A binder for this bacterial glutaredoxin faces a mixed chemical problem. The site spreads across helix, strands and loops, with nonpolar side chains lying beside charged groups and exposed backbone. Covering the former sheds water favorably, but burying the latter is costly unless the binder supplies polar partners.

The target sequence is: MAKVVIYTVDYCPYCNKAKKLLKEKCIEFEDHDITANETEGRKQLGEMLGIEGRVSVPQIIINGKHIGGYTDLKALDESGKLDELFNSPTN

The starting binder, a nanobody (VHH), is: EVQLQASGGGLVQPGGSLRLSCAASGITSSILKTSWYRQAPGKQREVVATIYVTGRLKYQDSVEGRFTISRDMAKNTVYLQMNSLKPEDTAVYFCNAIIFTGGFEDYWGQGTQVTVSS

Structure prediction before any mutation:
Amino acid sequence: MAKVVIYTVDYCPYCNKAKKLLKEKCIEFEDHDITANETEGRKQLGEMLGIEGRVSVPQIIINGKHIGGYTDLKALDESGKLDELFNSPTN
Amino acid sequence: EVQLQASGGGLVQPGGSLRLSCAASGITSSILKTSWYRQAPGKQREVVATIYVTGRLKYQDSVEGRFTISRDMAKNTVYLQMNSLKPEDTAVYFCNAIIFTGGFEDYWGQGTQVTVSS
């Protein structure tokens, strides 16, 4: 099964929208909530993504591939590609 | 219990090659990144190469082009291929992983000695 990791802060509306979308699709995910050490968390994300300066949340990774934020996840869902990752049986 | 096992060090002549391995066990959450550090006598530990969960790579300037970091996700093992070794590469090499377990936590392997000498 595909592995979903999402980096979030608890006050972020788009983070909550992304988690809601995943829950509605019955997709399991790891919520890496960085609220308690947000400055360090955003620094780690910037290094991971190669972004100088402030990095946004949420950041979504599926099977090690960086998807982007909520807008990118929503686009993946609307194209049907999100369902394809999780609804295909593996023999 | 997360454990990192570094291996592959040894004695080699200048211009030679070594491959270091960092095998991870006890992993219950995603690894954000794995890095190789080195520490020469009397110097501070310094980062040499990093591989992120996304596959992004980063190298210290002095080793770029000579060292290659890679991973085998099936074995939970990260490698450092060291080519064109120089005496200044002599150090104890350590692997480090950053794992999210409710916060970002560092895990360190035991060091493996690399000695480059005639």
């Amino acid at each position: 099964m595909a592995k979903v990791v999402i980096y979030t802060v608890d006050y972020c509306p788009y983070c909550n929208k992304a988690k809601k979308l995943l829950k509605e699709k019955c997709i399991e995910f790891e919520d890496h909530d960085i609220t308690a050490n947000e400055t360090e968390g955003r620094k780690q994300l910037g290094e991971m993504l190669g972004i100088e300066g402030r990095v946004s949340v949420p950041q979504i990774i599926i099977n090690g591939k960086h998807i982007g934020g909520y807008t990118d996840l929503k686009a993946l869902d609307e194209s049907g590609k999100l369902d394809e990752l999780f609804n295909s049986p593996t023999n | 219990e997360v454990q990192l096992q570094a291996s592959g060090g040894g004695l080699v002549q200048p211009g030679g090659s070594l491959r270091l391995s960092c095998a991870a066990s006890g992993i219950t959450s995603s690894i954000l990144k794995t890095s190789w550090y080195r520490q020469a006598p009397g110097k501070q530990r310094e980062v040499v190469a990093t591989i992120y969960v996304t596959g992004r790579l980063k190298y210290q300037d002095s080793v770029e082009g000579r060292f290659t970091i890679s991973r085998d996700m099936a074995k939970n093992t990260v490698y450092l291929q060291m080519n064109s070794l120089k005496p200044e590469d002599t150090a104890v090499y350590f692997c480090n992983a950053i794992i999210f377990t409710g916060g970002f936590e560092d895990y360190w392997g035991q060091g493996t000695q690399v000695t480059v000498s005639s």

Residues are numbered sequentially along each chain, not by an antibody scheme. All structures and binding outcomes here come from computation rather than measurement. Each variant is built on and compared with the baseline, the best design so far, and its replacements are kept only where stated.

## Variant 1: position 30

The first replacement is S to R at position 30, in CDR1, where serine hydrogen-bonds to target K3 and E30. The variant underperforms in silico. Arginine forms a salt bridge with target E30, bonds to the A2 backbone and touches M1 and V5, but binder L32 and F104 lose packing. The long side chain may gain its contacts at their expense.

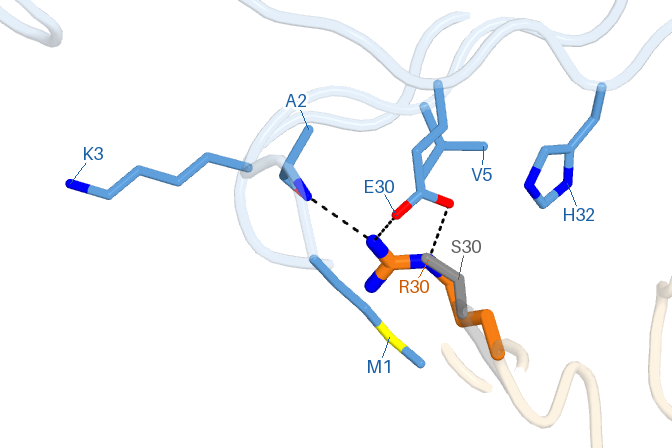
S to R at position 30 beside target K3 and E30, with the old side chain gray, the new one orange and target residues blue. These views use one predicted model apiece and draw its polar contacts as dashes; the text counts only contacts that most of the models share.

## Variant 2: position 32

Binder L32 rests against target Q44 and M48. Changing L to P at position 32 is predicted to be harmful. Proline finds no lasting contact, the binder shifts, and its S30 loses hydrogen bonds to target K3 and E30. Although new contacts form elsewhere, proline's short reach and constrained backbone probably suit this loop poorly.

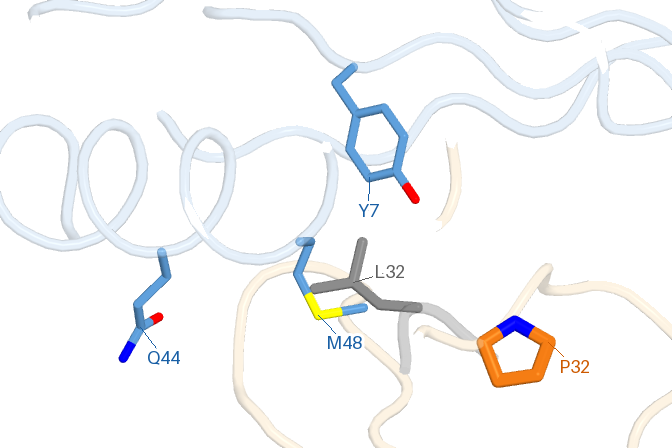
L to P at position 32, with target Y7, Q44 and M48.

## Variant 3: position 56

In CDR2, binder R56 hydrogen-bonds to the backbone of target E47 and lies against G50. The replacement R to N at position 56 gives a much poorer predicted binder. The variant cannot be placed reliably on the target. Asparagine can donate hydrogen bonds, but may be too short to reach this backbone.

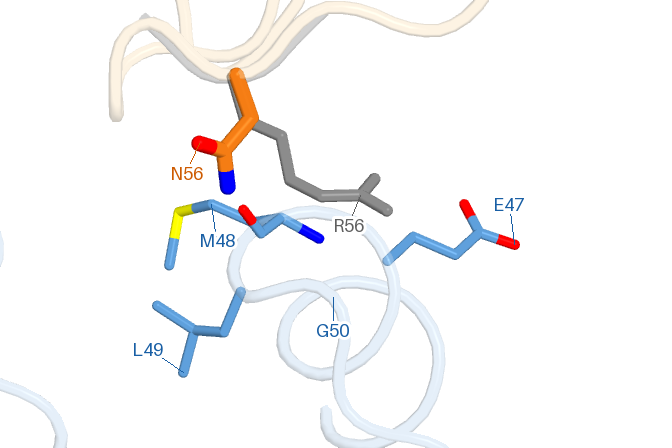
R to N at position 56, overlaid on the baseline pose, with target E47 through G50.

## Variant 4: position 56

The replacement R to E at position 56 reverses the charge beside target E47 and G50. It underperforms severely in silico, again without a dependable binding arrangement. Glutamate cannot donate to a backbone carbonyl and may be repelled by target E47. Both results at this position suggest a need for a long, positively charged donor.

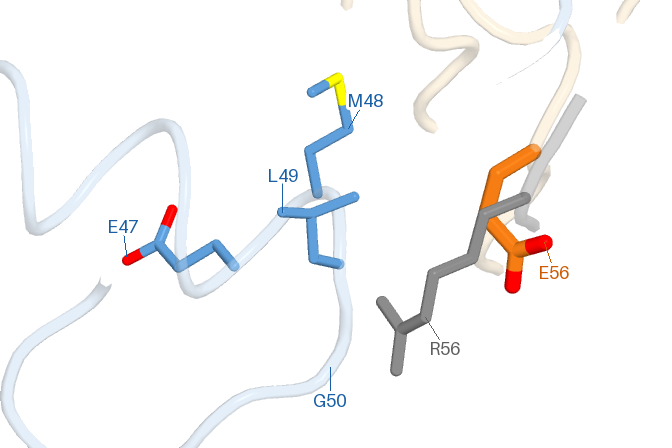
R to E at position 56, with target E47 through G50.

## Variant 5: position 54

Binder T54 touches target M48. Changing T to V at position 54 is predicted to be helpful, and this variant becomes the baseline. Valine contacts target I61 and H66 as well as M48, while binder F100 gains target I34. Exchanging a hydroxyl for a methyl group preserves size and probably better matches this largely nonpolar patch.

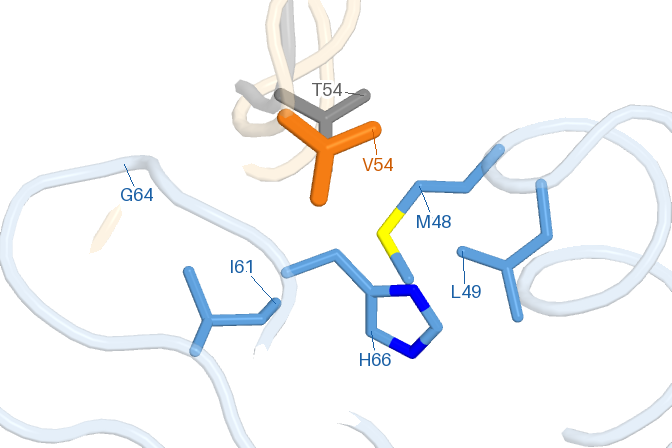
T to V at position 54, with target M48, I61 and H66.

## Variant 6: positions 54, 58, 98 and 101

This variant combines V to T at position 54, K to E at position 58, I to G at position 98 and T to R at position 101. Of the old residues, only V54 has steady contacts, with target M48, I61 and H66. The combination is a poorer predicted binder.

In a shifted pose, T54 bonds to the target L49 backbone and touches H66, R101 meets target H32, G98 grazes target M48, and E58 stays unengaged. Binder S29 and S30 lose hydrogen bonds. Restoring threonine plausibly contributes, though the individual effects cannot be separated.

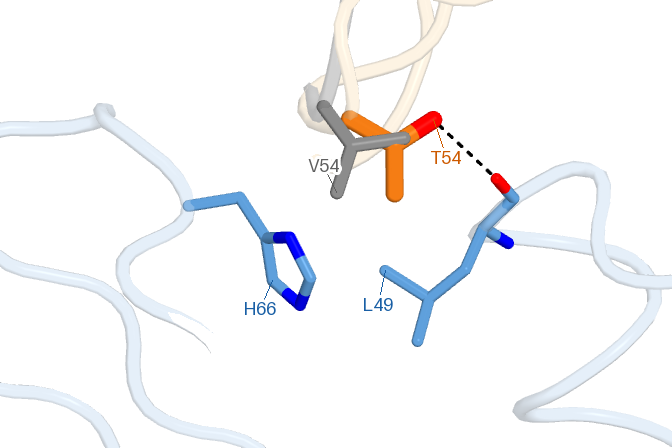
V to T at position 54, with the old binder overlaid on the new pose beside target L49 and H66.

## Variant 7: position 52

Binder Y52 lies against target E47 and M48, and Y to F at position 52 removes its hydroxyl. The replacement is predicted to be harmless but brings no clear gain, so tyrosine stays. Phenylalanine keeps both contacts, suggesting that the ring does the work.

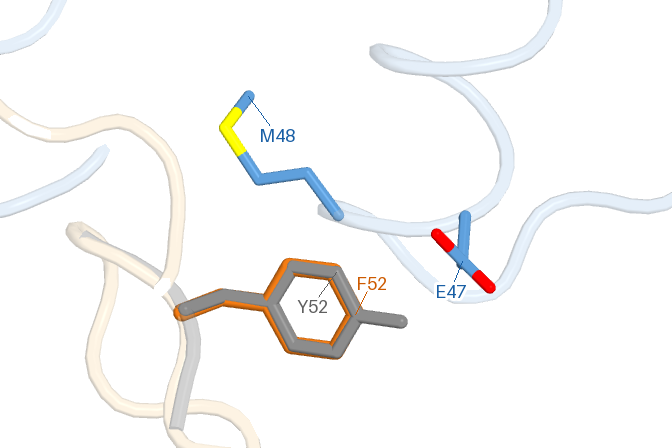
Y to F at position 52, with target E47 and M48.

## Variant 8: positions 29, 52, 55 and 104

Here S to N at position 29 accompanies Y to L at position 52, G to T at position 55 and F to Q at position 104. In the baseline, S29 bonds to target E30 and H32, Y52 contacts target E47 and M48, G55 grazes target G64, and F104 covers target Y7, I34, G41 and Q44. The set is predicted to be very harmful. No trustworthy pose emerges. Losing two aromatic rings is a plausible cause, but no single replacement can be blamed.

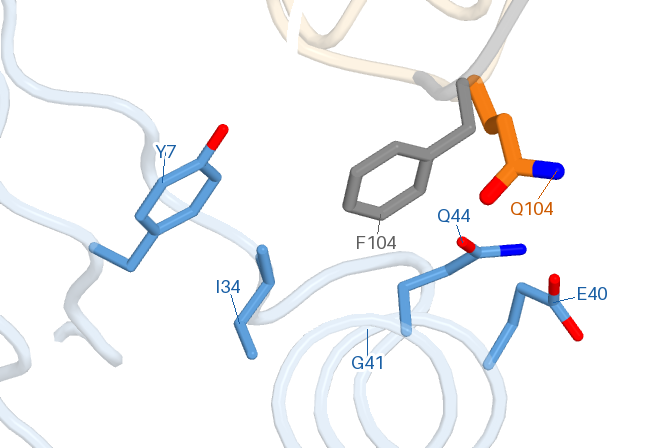
F to Q at position 104, overlaid on the baseline pose, with target Y7, I34, G41 and Q44.

## Variant 9: position 104

In CDR3, F to G at position 104 removes the ring covering target Y7, I34, G41 and Q44. This variant greatly underperforms in silico. Glycine makes no stable contact, and binder S29 loses its bond to target H32. The ring probably supplies important packing, and glycine may also loosen the loop.

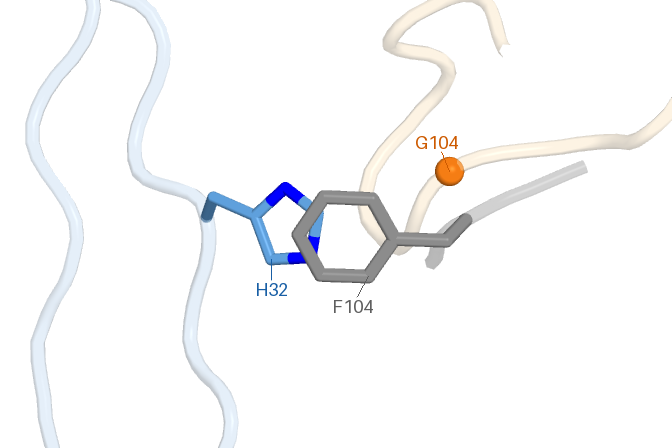
F to G at position 104, with the old binder overlaid on the new pose beside target H32.

## Variant 10: position 32

Changing L to I at position 32 moves a branch in the side chain that contacts target Q44 and M48. The result is a poorer predicted binder. Isoleucine only brushes target Y7 and Q44, and binder S29 loses its bond to target H32. Since the two residues are isomers, shape appears to matter beyond hydrophobicity.

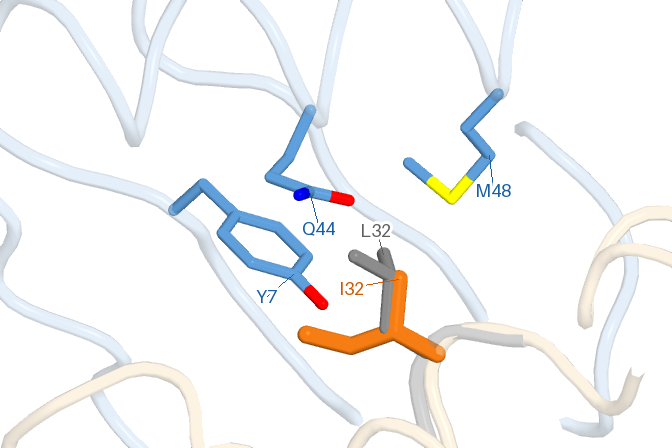
L to I at position 32, with target Y7, Q44 and M48.

## Variant 11: position 53

Binder V53 only just reaches target M48, I61 and G64. With V to I at position 53, the variant outperforms the baseline in silico and takes its place. Isoleucine settles against target V5, M48 and I61, suggesting that the extra carbon fills a nonpolar gap. The binder's framework also engages: R71 bonds to the target G64 backbone, and M73 touches target N63.

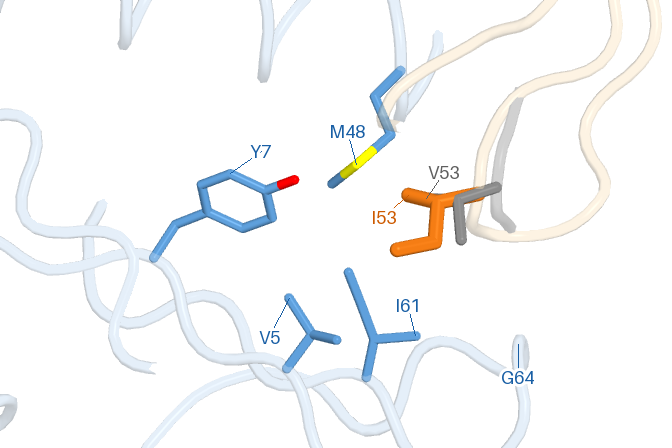
V to I at position 53, with target V5, M48 and I61.

## Variant 12: position 100

The replacement F to W at position 100 enlarges the ring lying on target H32, D33 and I34. It is predicted to be strongly harmful. Tryptophan touches the same residues, but binder S29, L32 and I53 lose contact with target H32, Q44 and V5, respectively. Accommodating its bulk may disturb the other loops.

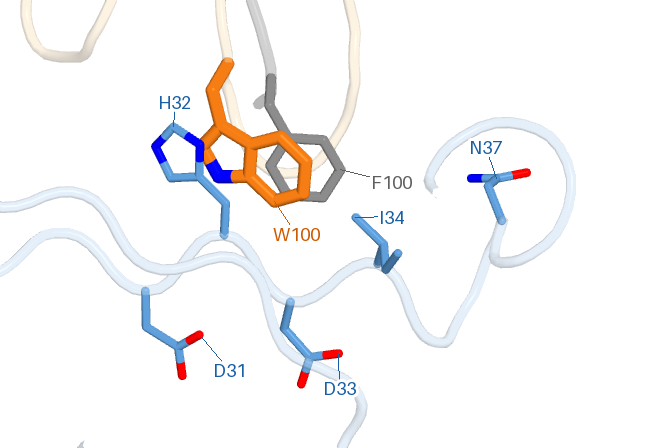
F to W at position 100, with target H32, D33 and I34.

## Variant 13: position 52

Changing Y to V at position 52 puts a small, branched residue in place of the ring against target E47 and M48. A far poorer predicted binder results. Valine retains only target M48, and binder L32 and I53 lose packing. Given that phenylalanine is tolerated, a broad ring probably both covers the helix and helps seat nearby binder residues.

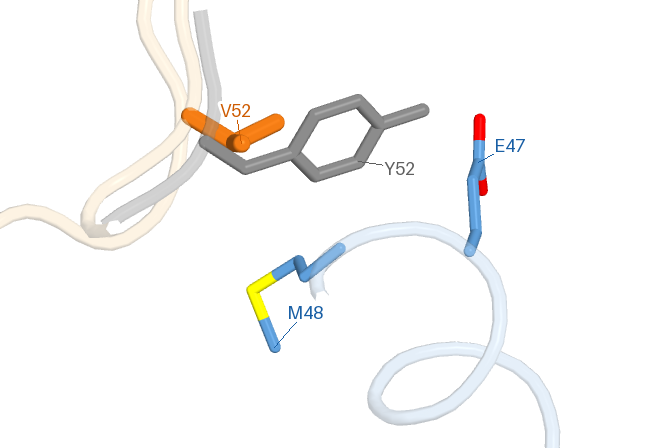
Y to V at position 52, with target E47 and M48.

## Variant 14: positions 58, 98, 100 and 106

This variant joins K to E at position 58, I to L at position 98, F to Q at position 100 and D to S at position 106. Among the old residues, only F100 steadily touches the target, at H32, D33 and I34. The combination is a better predicted binder, and all four replacements enter the baseline.

Binder Q100 hydrogen-bonds to target H32 and the D33 backbone while still lying against H32 and I34. Binder L98 reaches target Q44, whereas E58 and S106 have no steady partners. Elsewhere, binder S30 gains target V5, L32 gains target Y7, and R56 bonds to the target M48 backbone. Glutamine's amide may satisfy polar groups that phenylalanine merely covers, but the gain belongs to the set.

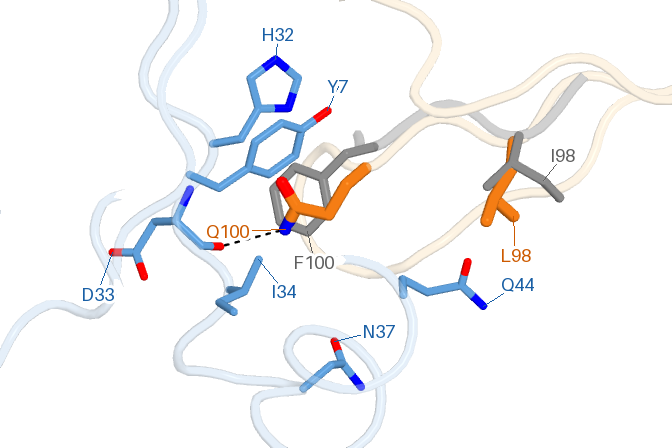
F to Q at position 100 and I to L at position 98, with target H32, D33, I34 and Q44.

## Variant 15: position 100

The replacement Q to K at position 100 exchanges the amide bonded to target H32 and D33 for a charged amine. The variant underperforms markedly in silico. Lysine keeps the bond to the target D33 backbone and still touches H32, but loses the H32 hydrogen bonds and I34 packing. This spot seems to prefer a neutral group that can both donate and accept.

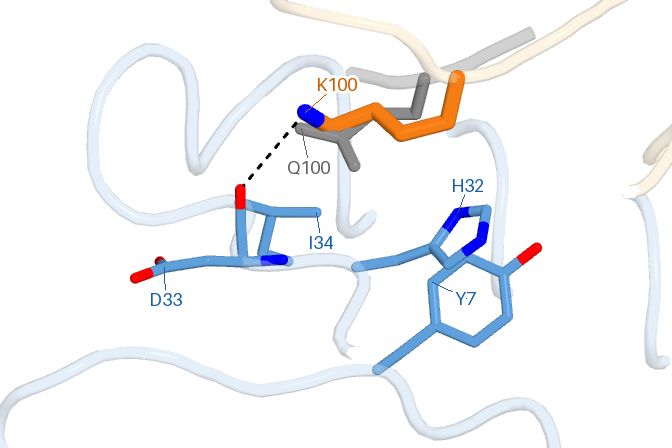
Q to K at position 100, with target H32, D33 and I34.

## Variant 16: position 32

Binder L32 now sits against target Y7, Q44 and M48. Changing L to K at position 32 is predicted to be highly harmful. No reliable complex is obtained, so contacts cannot explain the result, but burying a charge among these uncharged neighbors would probably be costly.

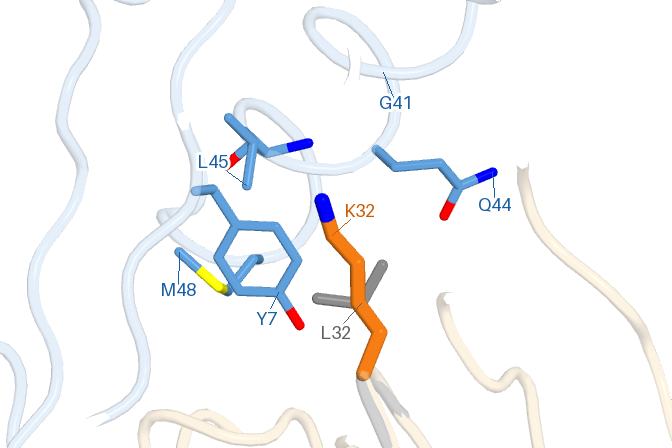
L to K at position 32, overlaid on the baseline pose, with target Y7, Q44 and M48.

## Variant 17: positions 30, 53, 54 and 100

The replacements are S to G at position 30, I to V at position 53, V to T at position 54 and Q to L at position 100. Beforehand, S30 bonds to target K3 and E30, I53 and V54 together cover target V5, M48, I61 and H66, and Q100 bonds to target H32 and D33. This is a much poorer predicted binder.

Binder G30 makes only glancing contacts, V53 loses target V5, and T54 keeps only target M48. Binder L100 retains a backbone bond to target H32 but turns toward G41, Q44 and L45. Several losses probably add up, despite new hydrogen bonds from neighboring residues.

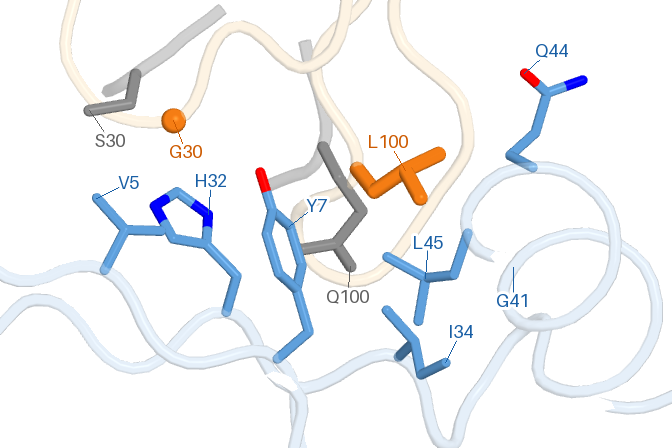
Q to L at position 100 and S to G at position 30, with target V5, H32, G41, Q44 and L45.

## Variant 18: positions 28, 54, 100 and 102

Here T to I at position 28 comes with V to T at position 54, Q to F at position 100 and G to Y at position 102. In the baseline, T28 has no steady partner, V54 contacts target M48, I61 and H66, Q100 bonds to target H32 and D33, and G102 skims target D33, A36 and N37. The variant underperforms in silico.

Binder I28 remains unengaged, T54 keeps valine's partners, and Y102 grazes target N37. Binder F100 covers target H32 through I34 without hydrogen bonds. Their loss and the more polar residue at position 54 may both contribute, though neither is isolated here.

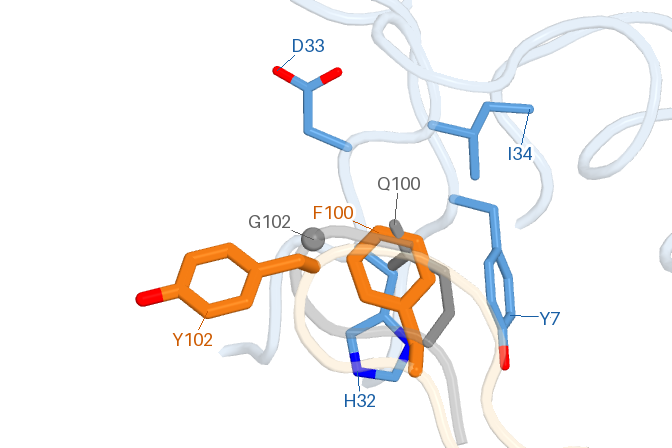
Q to F at position 100 and G to Y at position 102, with target H32, D33 and I34.

## The resulting design

The best design overall is variant 14, a far better predicted binder than the starting nanobody. It carries the new residues I53, V54, E58, L98, Q100 and S106.

Its sequence is: EVQLQASGGGLVQPGGSLRLSCAASGITSSILKTSWYRQAPGKQREVVATIYIVGRLEYQDSVEGRFTISRDMAKNTVYLQMNSLKPEDTAVYFCNALIQTGGFESYWGQGTQVTVSS

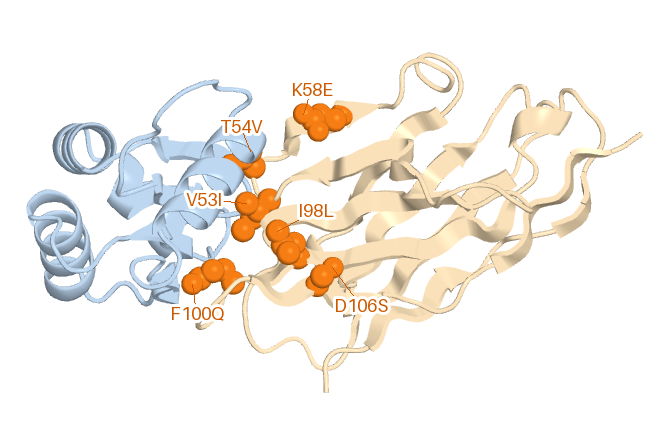
The whole final complex, with the target pale blue, the binder pale orange and side chains that differ from the start shown as orange spheres.

The predictions favor a closely fitted nonpolar center around target M48. On the binder, that means leucine at position 32, an aromatic ring (Y or F) at 52, isoleucine at 53 and valine at 54. Phenylalanine at 104 extends the packing along the target helix at G41 and Q44.

Around this center, they favor polar groups of suitable reach: serine at 30 for target K3 and E30, arginine at 56 for the target backbone at E47 and M48, and glutamine at 100 for target H32 and D33. Binder K33 pairs with target Q44 and E47 in the model, but its importance is untested, as are the separate contributions of binder E58, L98 and S106.

The predictions argue against removing the rings at binder positions 52 and 104, shortening or reversing the charge of R56, placing proline, isoleucine or lysine at 32, and putting tryptophan or lysine at 100. They also disfavor added bulk, such as arginine at 30, that gains local contacts while the nonpolar center loses its own.